The starting design was an 81-residue minibinder modelled against a bacterial toxin of the RelE/ParE family, from a type II toxin-antitoxin system. Its first helix lay along a mostly helical face of the target, its second helix flanked the first, and the loop between them reached a helix near the target's N-terminus. Nothing was measured in a lab: the structures were computed, and each effect was judged from the predicted interface.

Target sequence: MRVFKTRTFQRWAAKSGVTDAMLRDVIAQMERGLIDVDLGGHLYKQRVALPGRGKSGSTRTIIATRFVDVLFFLYGFEKNDRDNISAKELALYRRLAHELLDMNDMQIVAALGKQILTEVSR

Starting binder sequence: PPKIIPTVELLEQALKVLILYFMAATGPGKGNPDNIDAIDPFSSEPLSPEEKAAFKKKGDEGYERFKRRFAENDRLKAEQQ

Structure prediction before any mutation:
Amino acid sequence: MRVFKTRTFQRWAAKSGVTDAMLRDVIAQMERGLIDVDLGGHLYKQRVALPGRGKSGSTRTIIATRFVDVLFFLYGFEKNDRDNISAKELALYRRLAHELLDMNDMQIVAALGKQILTEVSR
Amino acid sequence: PPKIIPTVELLEQALKVLILYFMAATGPGKGNPDNIDAIDPFSSEPLSPEEKAAFKKKGDEGYERFKRRFAENDRLKAEQQ
């Protein structure tokens, strides 16, 4: 399964110390059925524990996937910054998920070339 | 006839609107809603109520534009079928 990050998520991950290895662990948990929140519309909200921050450094990620061939990390935030997303934000994420999950290979190449997406390394 | 807006352009627009709403909702952050590229949504510095309101207003404007562009794309895709 190919895994991508939005530009916004990559900036958050870099600042927060969230590594691609940590993201791979979240994906493995989700594939085993360990879903924190099913938001509907192929959206999930999952926690990522931050090393060196203890439990208080817990983060949340918004993920779009059908668990077939692609997965997109859309957004990340720490719980001390906000508890949840608004209805308008959720509507935007649902639209974003629909467009991302329907992309063909050429559209993915274009998004990578413009650095709107980056791929999670192995 | 009007053209379907490319997916990549819609993705960029959606991500910009989401940053604006994040700034309005959370408080911590840096930047000016009129300069999206300079926004740091992950700064720990608090925003004033006036700054949050400016981000909310800009976010609402972007959200409405985004809705219109998606509705037009949906309409154009339906006409191609």

Binder helix 1 covered a hydrophobic strip formed by target L92, L96 and L100. From helix 2, the binder's Y63, F66 and F70 lined the neighbouring edge, around target K88, L92, R95 and E99. Below, target residues are identified as such, and all others belong to the binder. Each mutant was built on and compared with the reference, meaning the best design up to that point.

The first mutant was L11→I, in helix 1, where the leucine rested on target L96 and L100. Once this mutation was made, the predicted interaction with the target was strengthened. The isoleucine kept both contacts and also reached target E99 and M103. Nearby, L15 met target L96, while V8 left target I116. Since the two side chains are equal in size and similarly hydrophobic, the gain probably came from a shape better matched to the strip. This mutant became the reference.

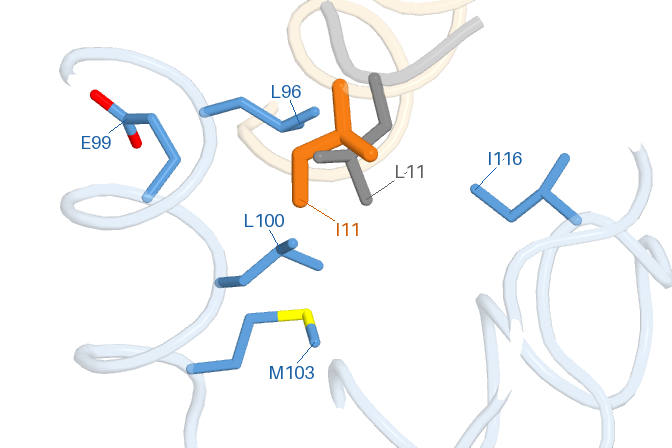
L11→I, with the old side chain in gray, the new one in orange, and target L96, E99, L100, M103 and I116 in blue. Here and below, any dashes link polar atoms that lie close in one sampled model; only those that persist from model to model count as bonds in the text.

F42→S replaced a loop phenylalanine that lay against target T8, R11, W12 and K15 and made a backbone hydrogen bond to that lysine. Introducing it left the predicted affinity unchanged. Serine touched only target W12 and K15, and D40 lost its salt bridge to target R11. New contacts from I19, F22 and P28 may have offset these losses. The mutation was not kept.

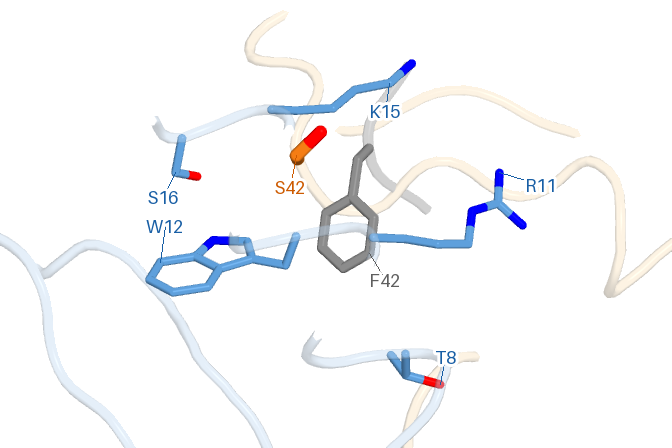
F42→S beside target T8, R11, W12, K15 and S16.

E12→Y altered a helix 1 glutamate that formed a salt bridge with target K114 and touched target I116. After this mutation, the binder was expected to bind as before. Tyrosine kept the contact with target I116 but had no charge to pair with the lysine, suggesting that the salt bridge was replaceable. The reference stood.

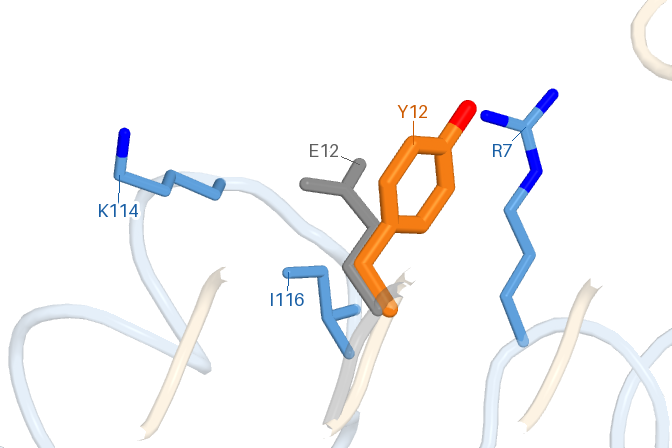
E12→Y with target R7, K114 and I116.

P28→K changed a loop proline that had no consistent contact with the target. With the mutation in place, the modelled interaction was stronger. The lysine formed a salt bridge with target D81, and this pairing of a long, positive side chain with an acidic loop residue is a plausible cause. Other contacts shifted too: T7 gained a hydrogen bond to target E99 and V8 returned to target I116, while D40 lost its bridge to target R11. P28→K was carried forward alongside L11→I.

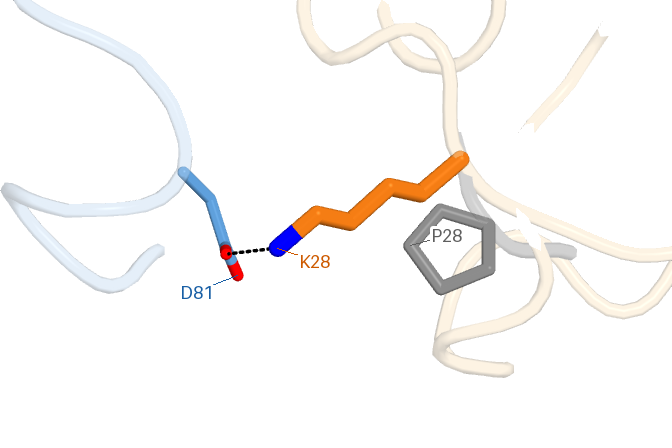
P28→K and target D81.

Y21→F removed the hydroxyl from a helix 1 tyrosine lying across target K88, E89 and L92. Introducing it made no clear difference to the computed affinity. Phenylalanine covered the same residues, so the hydroxyl appeared to add little. The reference kept its tyrosine.

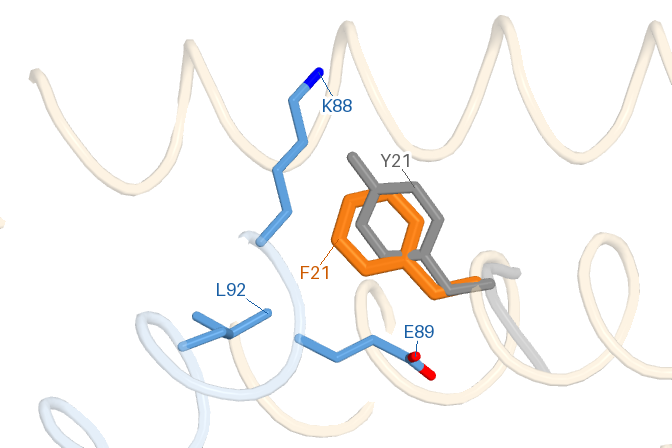
Y21→F next to target K88, E89 and L92.

L15→F enlarged a helix 1 side chain that touched target T6 and L96. Afterwards, the binder was predicted to hold about as tightly as the reference. The ring kept those neighbours and added target L74, but T7 lost its hydrogen bond to target E99 and F66 left target R95. There seemed to be room for the extra bulk but no net benefit, and the mutation was dropped.

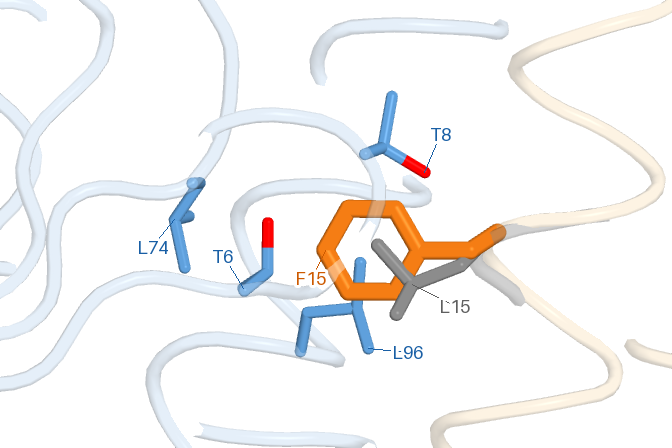
L15→F among target T6, T8, L74 and L96.

F22→Q + F42→T exchanged two aromatic residues for polar ones. In the reference, F22 of helix 1 lay against target F77 and R82, and F42 in the loop against target R11, W12 and K15. Once both mutations were made, the predicted interaction was greatly strengthened. Q22 settled on target Y75, while T42 touched target R11 and W12 and made a backbone hydrogen bond to target K15. D40 also regained its salt bridge with target R11, and I11 its contact with target M103. Smaller polar side chains may have suited these charged surroundings better than bulky rings. Neither mutation was tested alone, however, and the earlier serine at position 42 had brought no gain, so the credit went to the pair. Both entered the reference.

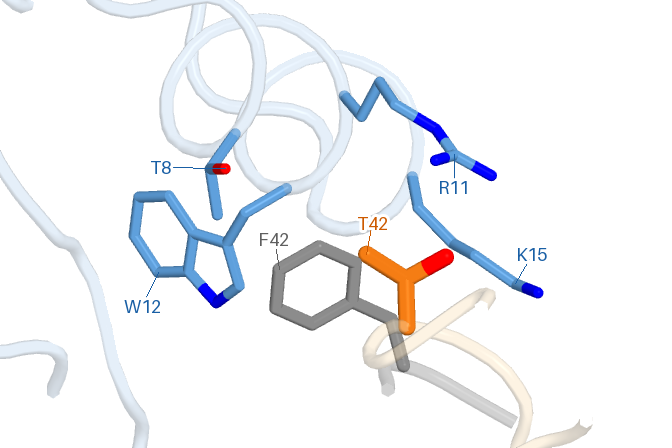
The F42→T mutation with target T8, R11, W12 and K15.

E12→Q neutralised the glutamate that paired with target K114 and leaned on target I116. Introducing it left the modelled affinity where it was. Glutamine stayed against target I116 without the salt bridge, which, like many ion pairs at a protein surface, was probably worth little. It was not retained.

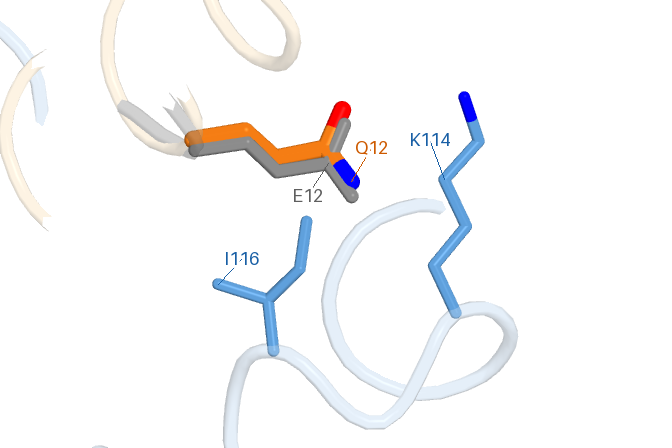
E12→Q near target K114 and I116.

S44→D put a negative charge on a loop position with no lasting target contact. After the mutation, binding was predicted to be much as before. The aspartate did form a salt bridge with target K15, but the cost of displacing water and restraining flexible side chains may have cancelled the attraction. The reference was unchanged.

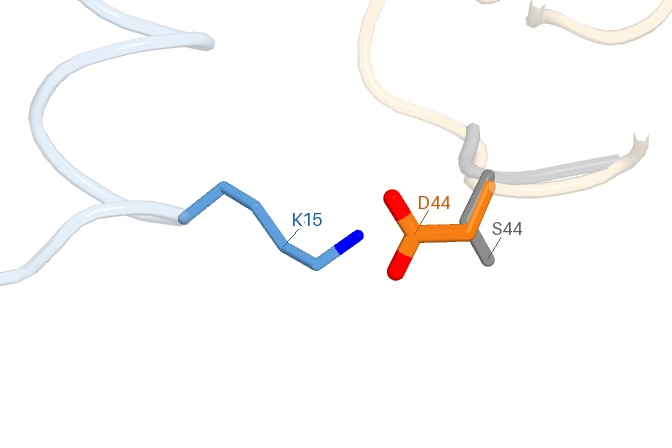
S44→D and target K15.

A25→Y placed a large ring late in helix 1, where alanine only grazed target D81 and R82. Once it was made, the computed interaction stayed at the level of the reference. Tyrosine reached target R82, S86 and E89, while neighbouring T26 lost touch with target D81. Covering more of this polar surface apparently offered no net advantage, and alanine stayed.

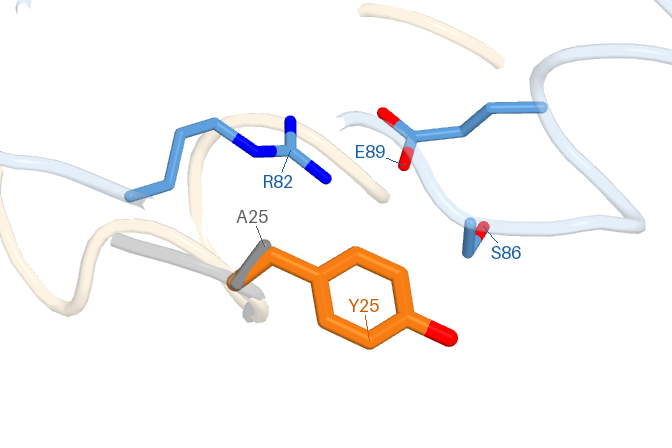
A25→Y beside target R82, S86 and E89.

A14→I + F66→L enlarged a helix 1 residue and shrank one in helix 2. A14 had only brushed target L96, whereas F66 rested on target L92 and R95. Introducing the pair increased the predicted affinity. I14 now lay against target L92, R95 and L96, and L66 made only marginal contact with target L92. L10 gained target E99 as F70 exchanged that contact for target L92, while T7 lost its hydrogen bond to target Q107. Isoleucine seemed to take over the covering of the hydrophobic strip, perhaps using room freed by the smaller leucine, though the two effects were not separated. This double mutant became the reference.

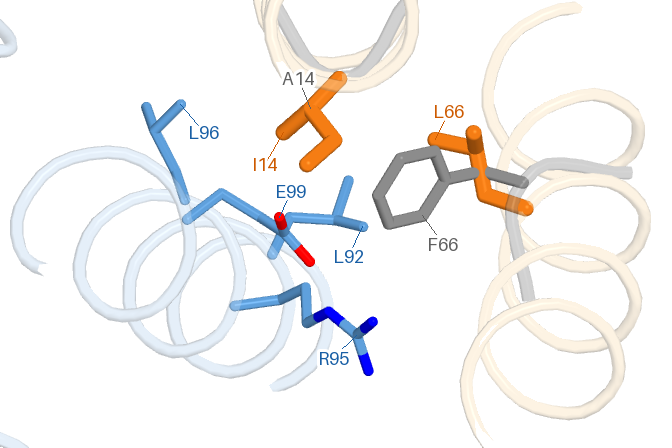
A14→I + F66→L with target L92, R95, L96 and E99.

V17→T swapped a methyl group for a hydroxyl on a helix 1 residue touching target L92. After this change, the binder was expected to bind about equally well. Threonine kept the contact, probably because its branched shape closely resembles that of valine. The mutation was not carried forward.

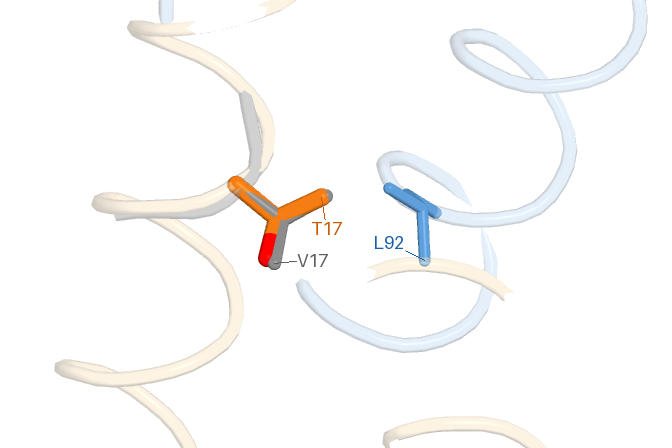
V17→T next to target L92.

Q22→N shortened the helix 1 amide side chain that sat on target Y75. With this mutation made, the predicted interaction was preserved. Asparagine stayed against the tyrosine and added a hydrogen bond to it, and A25 came into contact with target R82. The new bond may simply have replaced one to water. Glutamine remained in the reference.

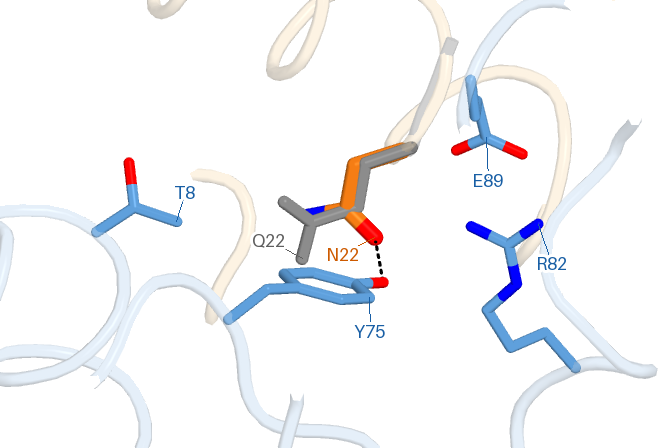
Q22→N among target T8, Y75, R82 and E89.

A25→K put a positive charge in place of the alanine that skimmed target D81 and R82. Introducing it left the expected affinity unchanged. The lysine lay along target R82 and formed no salt bridge, which may explain why it did not match the effect of lysine at position 28. It was set aside.

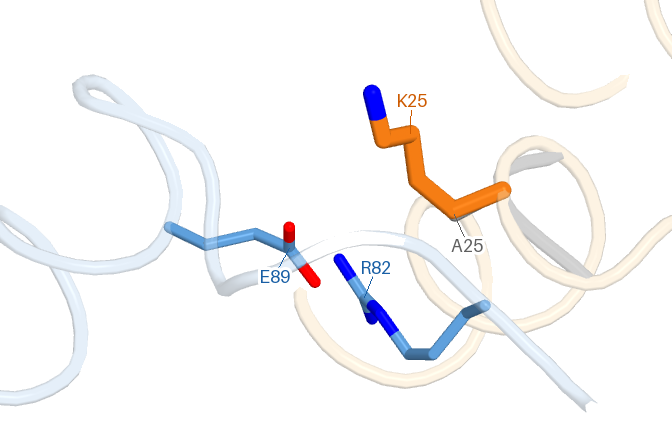
A25→K with target R82 and E89.

N32→S + R65→E changed a loop residue and a helix 2 residue, neither in regular contact with the target. After both mutations, the binder was predicted to bind as before. The new side chains also stayed clear of the target, the likely reason that even a charge reversal had little effect. Neither was kept.

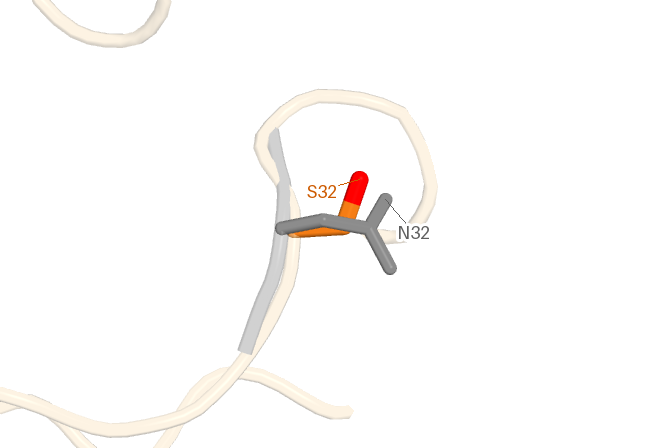
The N32→S mutation, with no target residue near enough to be drawn.

E12→Q was tried again, now in the reference carrying I14 and L66, where the glutamate still met target K114 and I116. Once it was made, the modelled interaction held steady. Glutamine again kept only target I116, and V8 picked up a contact with target K114. This supported the view that the salt bridge was dispensable, and the reference stood.

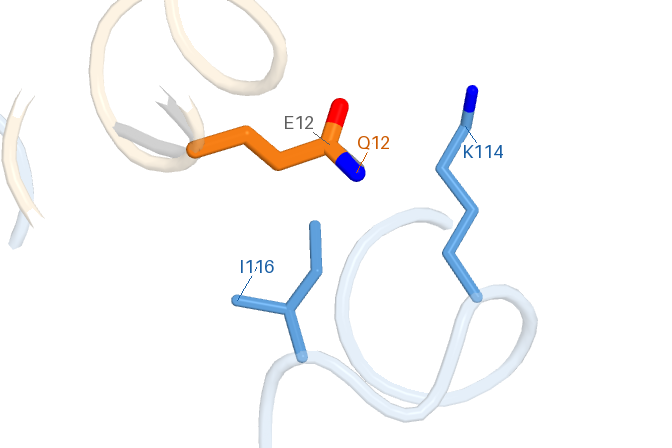
E12→Q alongside target K114 and I116.

F70→D put an acid in place of the helix 2 ring that covered target L92 and R95. Introducing it decreased the predicted affinity. The aspartate formed a salt bridge with target R95, but D74 lost its own bridge to that arginine. The binder had thus swapped one ion pair for another while giving up the ring's nonpolar contacts, which probably accounted for the decline. F70 was retained.

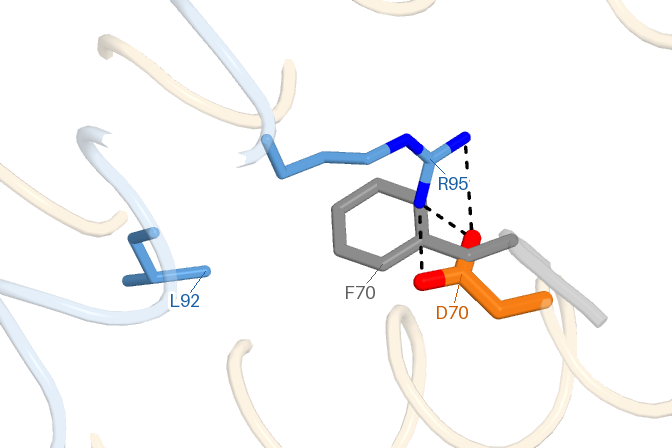
F70→D beside target L92 and R95.

L15→G removed the helix 1 side chain that touched target T6 and L96. After the mutation, the binder was still expected to bind about as well. Glycine made no persistent contact, but T7 met target M103 and recovered its hydrogen bond to target Q107, while V8, I11 and T42 lost some contacts. These shifts did not clearly explain the tolerance, especially as glycine tends to destabilise helices. Leucine stayed in the reference.

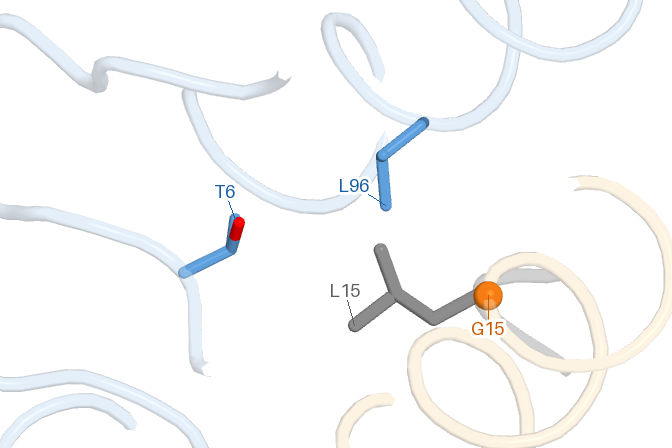
L15→G with target T6 and L96.

Y21→M + Y63→E replaced a tyrosine in each helix. Both had rested on target K88 and L92, and Y21 also on target E89. Once the pair was introduced, the computed interaction remained comparable to the reference. Methionine kept target E89 and L92, and glutamate formed a salt bridge with target K88. L66 moved onto target L92 as I14 came away from target L92 and R95. The new charge pair may have balanced the lost packing, and the mutant was not adopted.

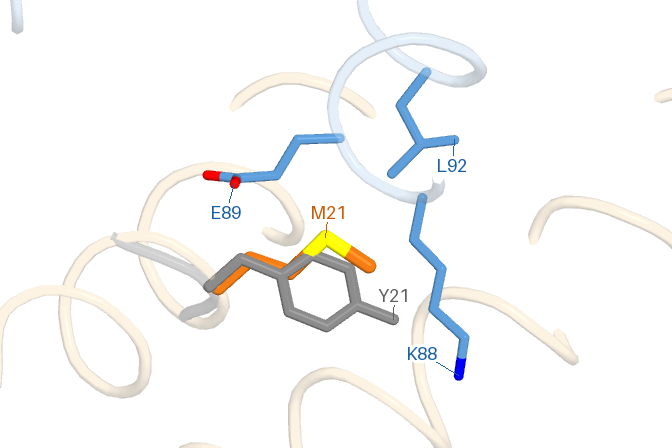
The Y21→M mutation next to target K88, E89 and L92.

The best design of the series carried L11→I + A14→I + F22→Q + P28→K + F42→T + F66→L. It ranked far above the starting design, and its interface was predicted with confidence.

Final binder sequence: PPKIIPTVELIEQILKVLILYQMAATGKGKGNPDNIDAIDPTSSEPLSPEEKAAFKKKGDEGYERLKRRFAENDRLKAEQQ

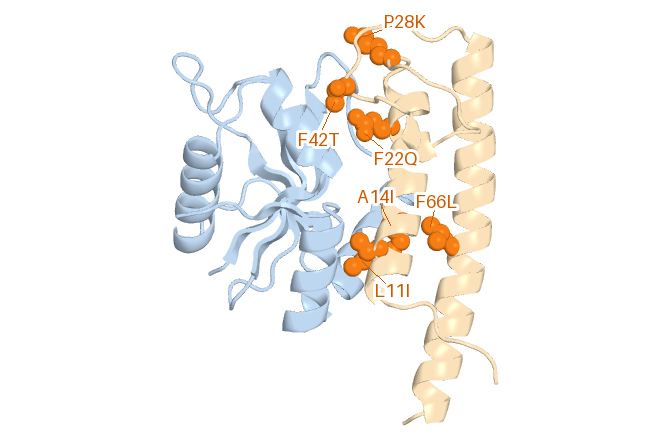
The final complex, with the target in pale blue, the binder in pale orange, and side chains that differ from the start as orange spheres.

For this target, the predictions favoured a helix presenting branched hydrophobic side chains to target L92, L96 and L100. That meant isoleucine at binder position 11 and, together with leucine at 66, at position 14, with the unvaried L18 continuing the row. Beside them, phenylalanine at 70 covered target L92 and R95. Toward the polar end of the site, they favoured lysine at 28, facing target D81, and the combination of an amide at 22, against target Y75, with threonine at 42, against target R11 and W12. Binder positions 12, 15, 17, 21 and 25 tolerated the substitutions tried, while added bulk at 15 or 25 and an extra salt bridge from 44 brought no predicted gain. The choices to avoid, by these predictions, were keeping phenylalanine at both 22 and 42, and trading the ring at 70 for an acid that competes with D74 for target R95.